Researcher: The target is a DUF4325 domain-containing protein from Clostridia, possibly just one domain of it: MIILKNFGSHLTSRTLGKKVRLLILEKLNLSSPNSVILDFANVEMASHSFCDEAFGKLLKEVGLERFKRSIKFWNCSEEIESTIRFVLKERLMEEKELCATC

The starting nanobody, numbered sequentially along its chain, is: QVQLQESGGGLVQAGGSLRLSCAASGRTSSINLVGWFRQAPGKEREFVATVTWEFDVTVYADFVKGRFTLSRDNAKNMVYLQMNSLKPEDTAVYYCGAGSSFSVHRRPEYYYYWGQGTQVTVSS

This is the structural model for those sequences.
Amino acid sequence: MIILKNFGSHLTSRTLGKKVRLLILEKLNLSSPNSVILDFANVEMASHSFCDEAFGKLLKEVGLERFKRSIKFWNCSEEIESTIRFVLKERLMEEKELCATC
Amino acid sequence: QVQLQESGGGLVQAGGSLRLSCAASGRTSSINLVGWFRQAPGKEREFVATVTWEFDVTVYADFVKGRFTLSRDNAKNMVYLQMNSLKPEDTAVYYCGAGSSFSVHRRPEYYYYWGQGTQVTVSS
């Protein structure tokens, strides 16, 4: 489990997003569980840049199927969920355009 | 636009089992979060169990302690709550709630659609 409030109530930097992404990858690669719980309780804001670094780039690295199987979101506000959906959608559309040139 | 209908409640002796069903109909494509809550007379609605479809996350309240199991049938838009080892304390009206969030929420305000409830009575 990763408790995101430990990084602050406003998650706004790409540096922090990268730190979270690397922590997720470490837990997925080193632990027996195939999933990581991300608890957003008491997180008031997560920026597009944070979410893209943490989750958008993670999606690109592990692929959509592994992402959905491995990442478990808890307690996201409606606004944070909307931001996460936006960054994931952008990364998926990017992959579809690359495949379409195949 | 979404309609929820609970079924499967009834009277059972302590230690017995019941299986609750929640049938969803209407514009169900927006449903992602489905949960079971319960309410005893004079008390607030209490979280029991929830699941999200998109990320397949299931969470139970601490008092469940392995006695209840949440399952689903996506083809029929059905969610089930298998309740085993029932106790008199489990007596309540059980409600199915649904929302659009892909993350787990234990608070009722994230569930926009509600069924009418099904009574579960556990006698000692």

Modeller: Every structure and binding effect here is predicted by computation, not measured.

Researcher: Where does a variant with the binder substitutions N32L, S100A and Y110N land relative to the starting design?

Modeller: Far below it, with no reliable binding arrangement predicted. Originally, N32 in CDR1 grazes the target's R85. In CDR3, S100 brushes the target's E81 and R85, and Y110 its C76 and S77. Such faint contacts don't explain the drop, and all three substitutions are discarded.

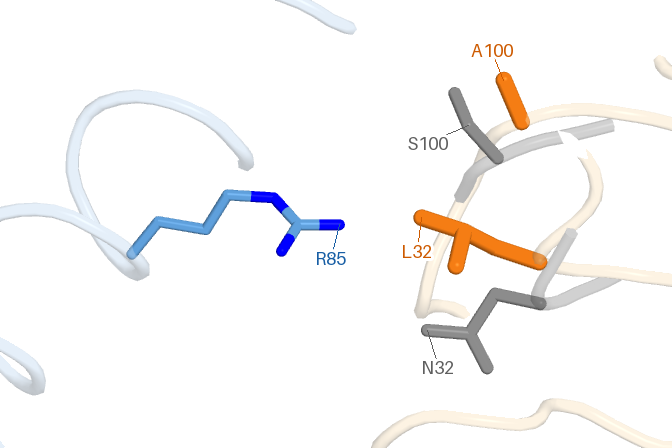
S100A and N32L near the target's R85, with old side chains in gray, new ones in orange and target residues in blue. Throughout, dashed lines are the polar contacts of just the one model drawn; some don't hold up in repeat predictions, and the text doesn't count them.

Researcher: Does V57A weaken or strengthen binding?

Modeller: It strengthens predicted binding greatly. Valine and alanine at this CDR2 position both rest against the target's K72, but with alanine the binder's neighbouring D56 gains a backbone hydrogen bond to K72. The smaller side chain may let the loop settle closer to that target strand. This becomes the best design so far.

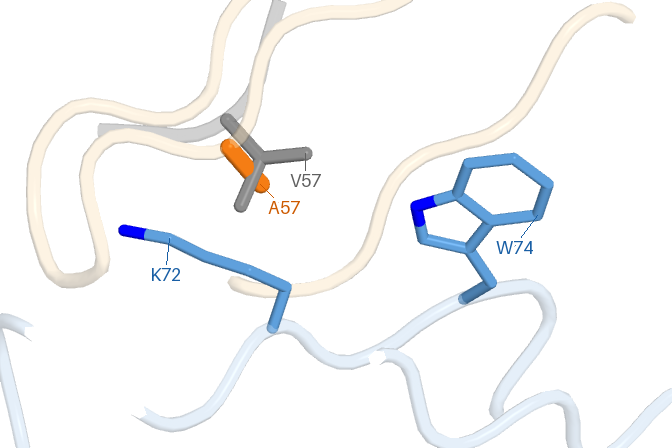
V57A with the target's K72 and W74.

Researcher: Does S100P leave binding intact?

Modeller: Yes, predicted binding is essentially untouched. Proline, like serine, only skims the target's E81 and R85. Its ring restricts the backbone, which CDR3 seems to tolerate here, but with no gain the serine stays.

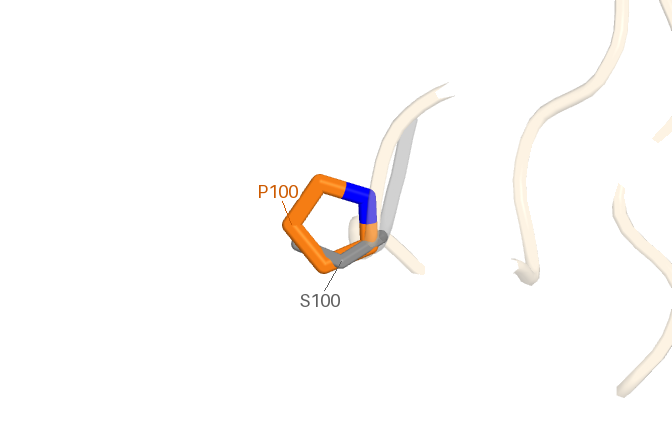
S100P, with no target residue near enough to be drawn.

Researcher: Is S101R a help, a hindrance or neither?

Modeller: A hindrance to predicted binding. S101 in CDR3 hydrogen-bonds to the target's E81. Arginine instead lies against the target's E78 and E81 and bonds to the backbone of its C76, while the binder's S103 picks up hydrogen bonds to E81. A positive charge looks attractive beside glutamates, yet no salt bridge appears, and the compact serine may simply fit better. It is retained.

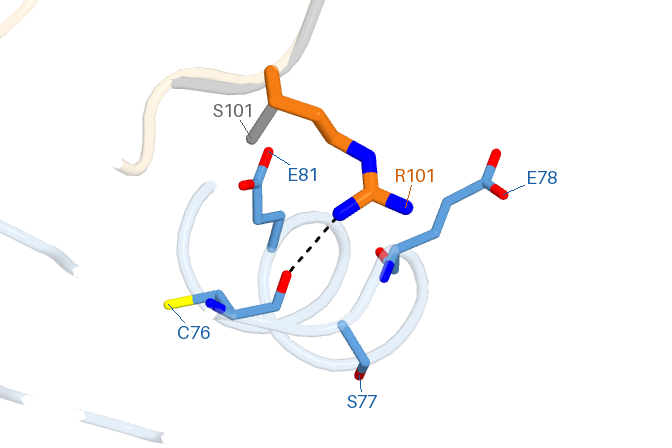
S101R with the target's C76, S77, E78 and E81.

Researcher: Where does F55V with R106N land relative to the best design so far?

Modeller: Far below it, and the prediction cannot place the binder with confidence. F55 in CDR2 nestles against the target's F67, K68 and F73, and makes a backbone hydrogen bond to its K72. R106 in CDR3 only grazes the target's W74. Losing the aromatic ring is the likelier cause, though the substitutions aren't separated. Neither is kept.

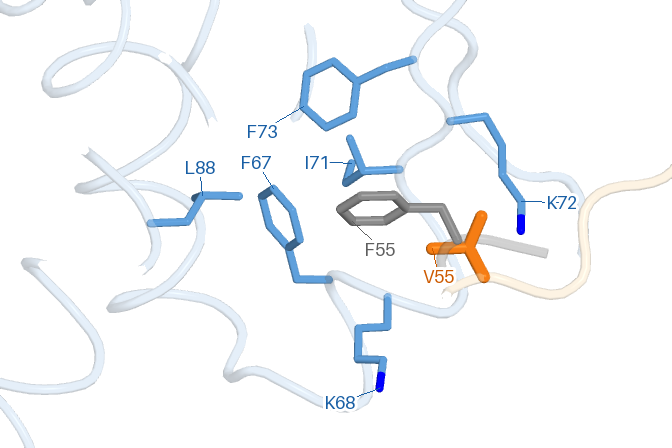
F55V with the target's F67, K68, I71, K72, F73 and L88.

Researcher: Do T52V, E54L and Y112K together weaken or strengthen binding?

Modeller: They strengthen it, as modelled. In CDR2, E54 gives up a salt bridge with the target's R85, and the leucine lies against the target's K68, plausibly along the hydrocarbon part of that lysine. Position 52 has no consistent target contact either way. In CDR3, Y112 loses a hydrogen bond to the target's E78, and lysine makes no steady contact in its place. Those polar links are evidently dispensable in this combination, though no single substitution can take the credit. All three carry forward.

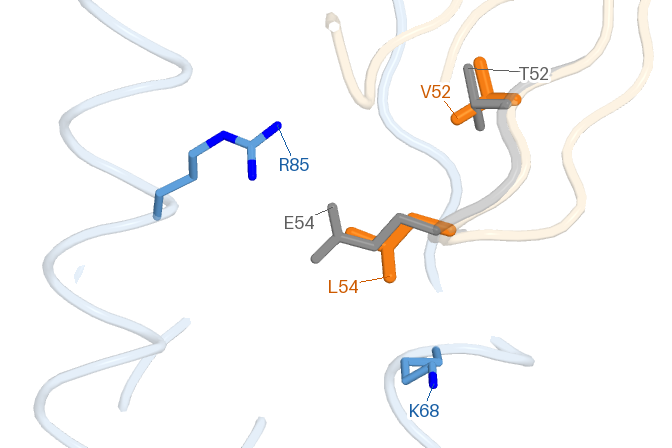
E54L and T52V with the target's K68 and R85.

Researcher: Does the combination of F55Y, S100A and V104A leave binding intact?

Modeller: No, predicted binding is severely impaired, with no dependable docking. Tyrosine adds a hydroxyl to the ring that sits against the target's F67, K68 and F73. V104 in CDR3 makes backbone-to-backbone hydrogen bonds with the target's F73 and N75 and leans on its W74, where alanine would offer less surface. S100 now has a backbone hydrogen bond to the target's R85, which alanine could in principle keep. The cause is unresolved, and the set is dropped.

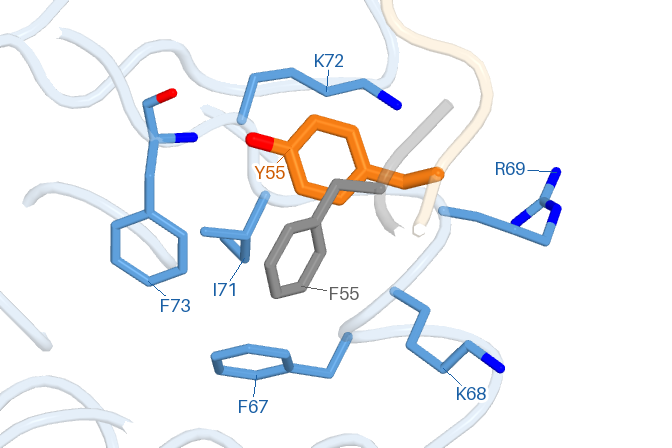
F55Y, laid onto the earlier design's pose, with the target's F67, K68, R69, I71, K72 and F73.

Researcher: What is your verdict on S101K, S103V and H105Y together?

Modeller: A major hindrance in the prediction, which finds no convincing complex. Besides S101's bond to the target's E81, this puts at risk the hydrogen bonds from S103 and H105 to the target's C76 backbone. S103 also fits against the target's F73, W74 and C76, and H105 against its N75 and C76. Each replacement is bulkier, so this stretch of CDR3 may no longer fit. None is adopted.

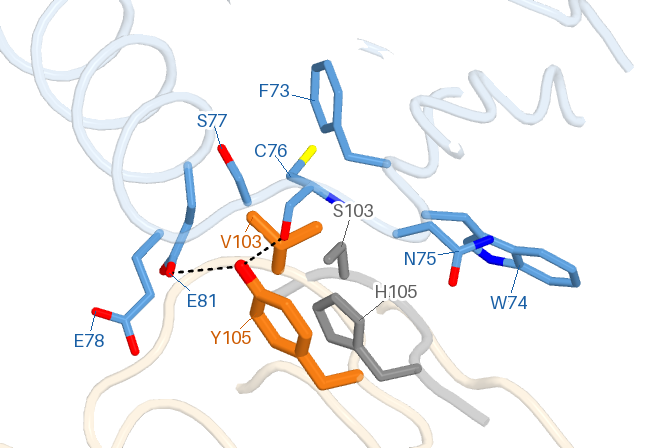
S103V and H105Y with the target's F73, W74, N75, C76, S77, E78 and E81.

Researcher: Where does the variant with N32W, S101N and F102E land?

Modeller: Far below the best design so far, with its predicted placement uncertain. F102 in CDR3 sits among the target's F73, E81, I84 and R85, with a backbone hydrogen bond to E81. Glutamate would bring charge into that partly hydrophobic pocket, a plausible penalty. However, N32, which skims the target's R85, and S101, which bonds to its E81, change too. All are rejected.

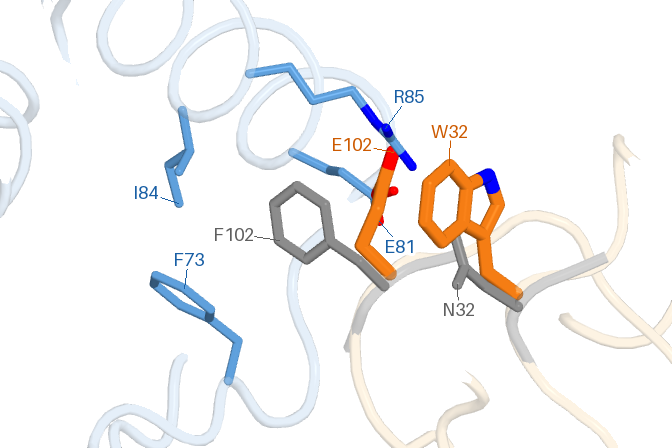
F102E and N32W, laid onto the earlier design's pose, with the target's F73, E81, I84 and R85.

Researcher: Do V59Y and S101Y weaken or strengthen binding?

Modeller: They weaken predicted binding sharply. Tyrosine 59 in CDR2 touches the target's W74, as valine does. Tyrosine 101 lies against the target's E78 and E81 but loses serine's hydrogen bond to E81, and the binder's S103 bonds to E81 instead. This resembles the rearrangement with S101R and again suggests that bulk is unwelcome at 101, although V59Y may contribute. Both are set aside.

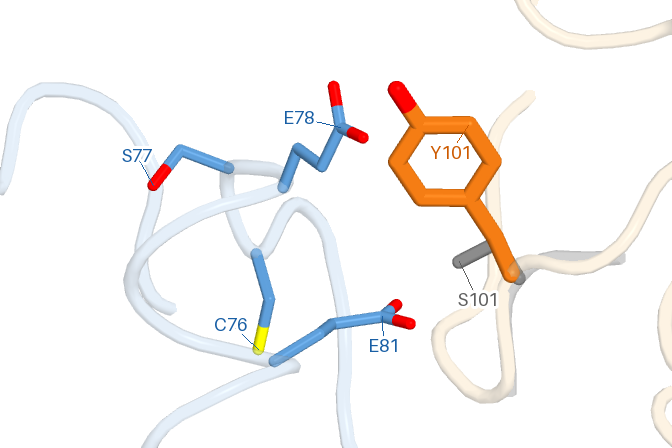
S101Y with the target's C76, S77, E78 and E81.

Researcher: Do F55E and Y110M leave binding intact?

Modeller: No, they impair it heavily in the model. Glutamate 55 loses the contacts with the target's F67, K68 and F73 and the backbone bond to its K72, which it now merely brushes. Position 110 grazes the target's C76 with either side chain. The contacts point toward F55E, since nearby lysines apparently cannot make up for lost hydrophobic packing. Neither substitution is kept.

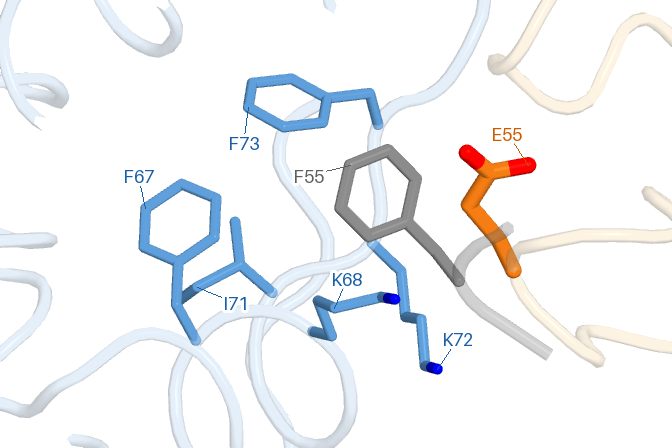
F55E with the target's F67, K68, I71, K72 and F73.

Researcher: Are F55I, V59I and S101Y a help, a hindrance or neither?

Modeller: A large predicted hindrance, leaving no trustworthy binding geometry. Isoleucine 55 stays hydrophobic but lacks the flat ring that meets the target's F67 and F73. V59I enlarges a side chain resting on the target's W74, and S101Y again removes the serine that bonds to its E81. Their effects can't be disentangled, and the best design so far stands.

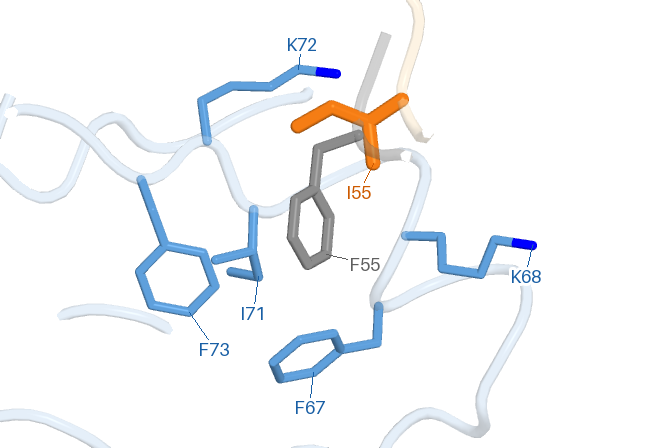
F55I, laid onto the earlier design's pose, with the target's F67, K68, I71, K72 and F73.

Researcher: Where does A57Y with F102Y land?

Modeller: Far below the best design so far, without a credible predicted complex. A57Y puts a large ring beside the target's K72, where shrinking the side chain helps. F102Y adds a hydroxyl to the ring lodged by the target's F73 and I84. Either could crowd the interface, and both are discarded.

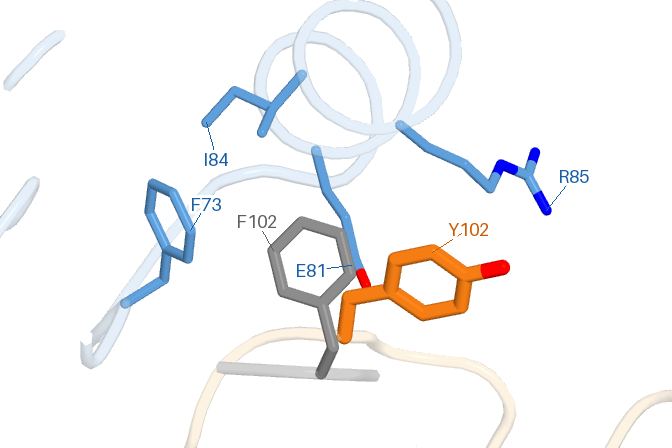
F102Y with the target's F73, E81, I84 and R85.

Researcher: Does F102D alone weaken or strengthen binding?

Modeller: It weakens predicted binding drastically, and the binder no longer has a well-defined position. Here a single substitution is responsible. Aspartate is short and charged, so it presumably cannot fill the space between the target's F73, I84 and R85, and it may repel the target's E81. F102 stays.

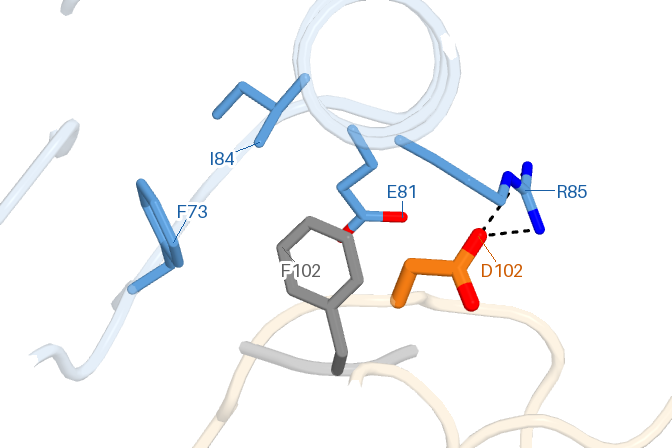
F102D with the target's F73, E81, I84 and R85.

Researcher: Do W53F and G99S leave binding intact?

Modeller: Yes, and they are predicted to improve it. Neither position 53 in CDR2 nor 99 in CDR3 touches the target consistently, before or after, and the binder's H105 even loses its packing against the target's C76. The contacts don't explain the gain, although an effect on loop shape is conceivable. Both join the best design so far.

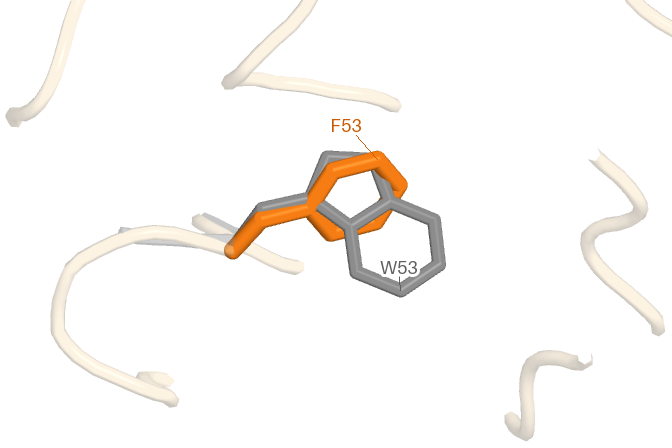
W53F, with no target residue near enough to be drawn.

Researcher: What is your verdict on S101K with V104L?

Modeller: A serious hindrance to predicted binding, with no reliable fit to the target. Lysine replaces the serine that bonds to the target's E81. Leucine could still touch the target's W74, but valine's branching near the backbone favors an extended chain, which may support the pairing with the target's F73 and N75. Either substitution could be responsible, and neither carries forward.

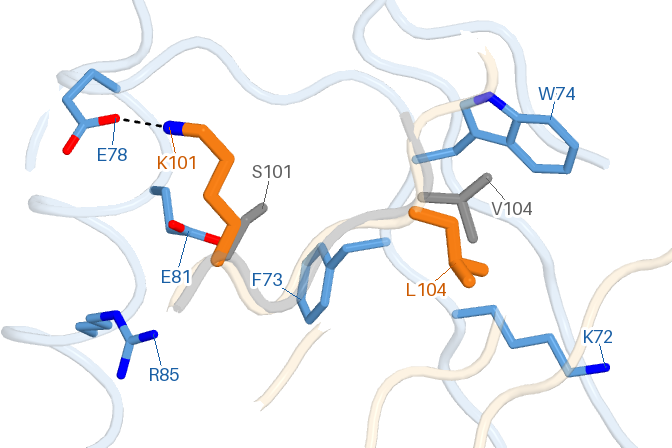
V104L and S101K with the target's K72, F73, W74, E78, E81 and R85.

Researcher: Where does the variant with F55I, S101G and F102I land?

Modeller: Far below the best design so far, and the model settles on no dependable arrangement. Both rings that meet the target's F73 become isoleucines, and glycine removes the hydroxyl available to the target's E81. Hydrophobicity alone may be insufficient at 55 and 102, though the glycine clouds that inference. The set is dropped.

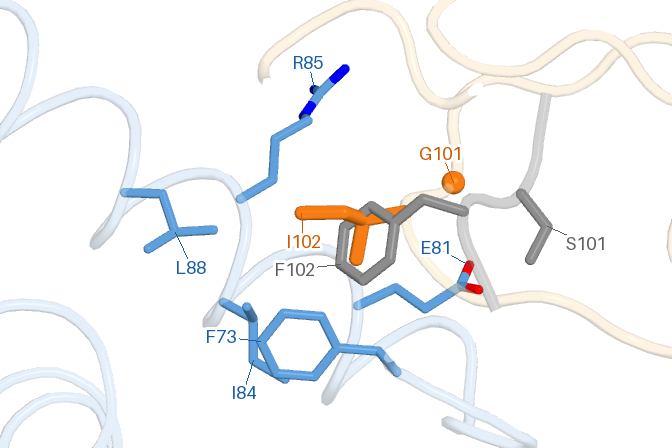
F102I and S101G with the target's F73, E81, I84, R85 and L88.

Researcher: Does Y110N alone weaken or strengthen binding?

Modeller: Neither; predicted binding is steady. Position 110 has no lasting target contact as tyrosine or asparagine. This suggests that the first trial's drop owes more to N32L or S100A, although the surrounding design now differs. Tyrosine is retained.

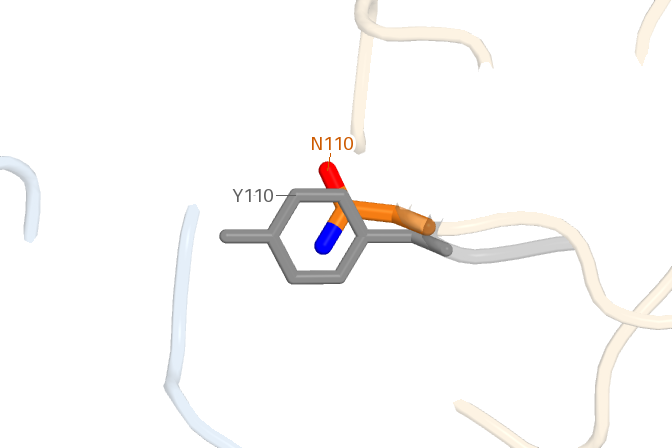
Y110N, with no target residue near enough to be drawn.

Researcher: Does D56Y leave binding intact?

Modeller: Yes, it is about the same in the prediction. Tyrosine at this CDR2 position keeps the backbone hydrogen bond to the target's K72 and adds contact with its K68 and R69, while the binder's A57 loses contact with K72. The gain and loss may offset each other, and aspartate stays.

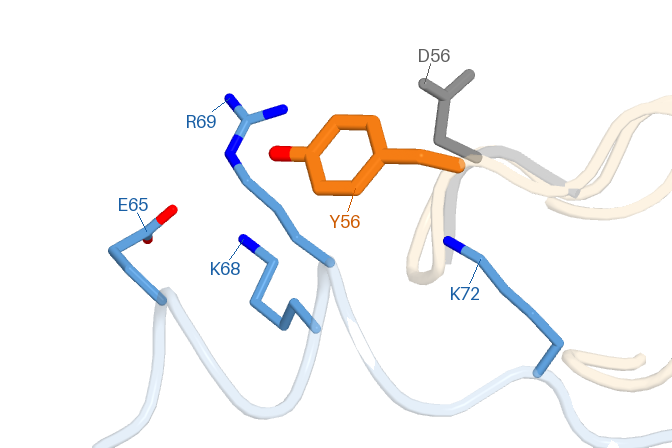
D56Y with the target's E65, K68, R69 and K72.

Researcher: Which design is the best overall?

Modeller: The one carrying T52V, W53F, E54L, V57A, G99S and Y112K. It has a confidently modelled interface and is predicted to bind far better than the starting design.

Its sequence is: QVQLQESGGGLVQAGGSLRLSCAASGRTSSINLVGWFRQAPGKEREFVATVVFLFDATVYADFVKGRFTLSRDNAKNMVYLQMNSLKPEDTAVYYCGASSSFSVHRRPEYYKYWGQGTQVTVSS

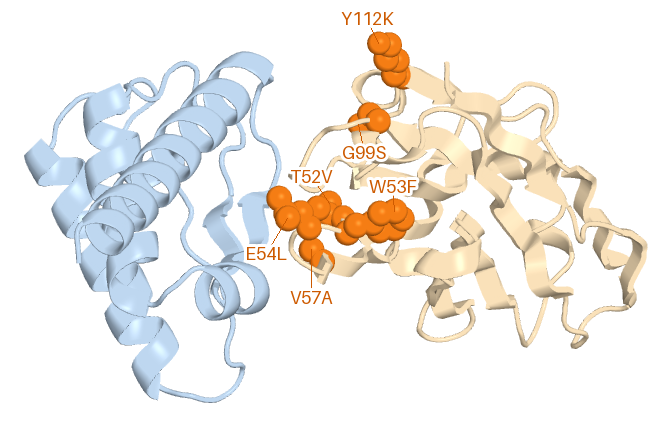
The whole final complex, with the target in pale blue, the binder in pale orange and side chains that differ from the start as orange spheres.

Researcher: What does this target want from a binder?

Modeller: The predictions favor phenylalanines at binder positions 55 and 102. Both meet the target's F73, with F55 also reaching its F67 and K68, and F102 its E81, I84 and R85. Every variant replacing either fares far worse, though only F102D is examined alone.

They also favor backbone hydrogen bonds along the target's K72 to N75, made by the binder's F55, D56 and V104. Alanine suits binder position 57, while V59, V104 and R106 lie against the target's W74. In CDR3, the preferred pattern has a small polar S101 bonding to the target's E81, with S103 and H105 bonding to its C76 backbone. The case for keeping 59 and 103 to 106 rests on contacts and combined substitutions.

Binder positions 56 and 110 tolerate the single substitutions tried, as does 100 with proline, and gains can come from residues with no steady target contact. The predictions argue against acidic side chains in place of either phenylalanine, bulk at 101, and choosing a charge merely because the opposite charge lies nearby.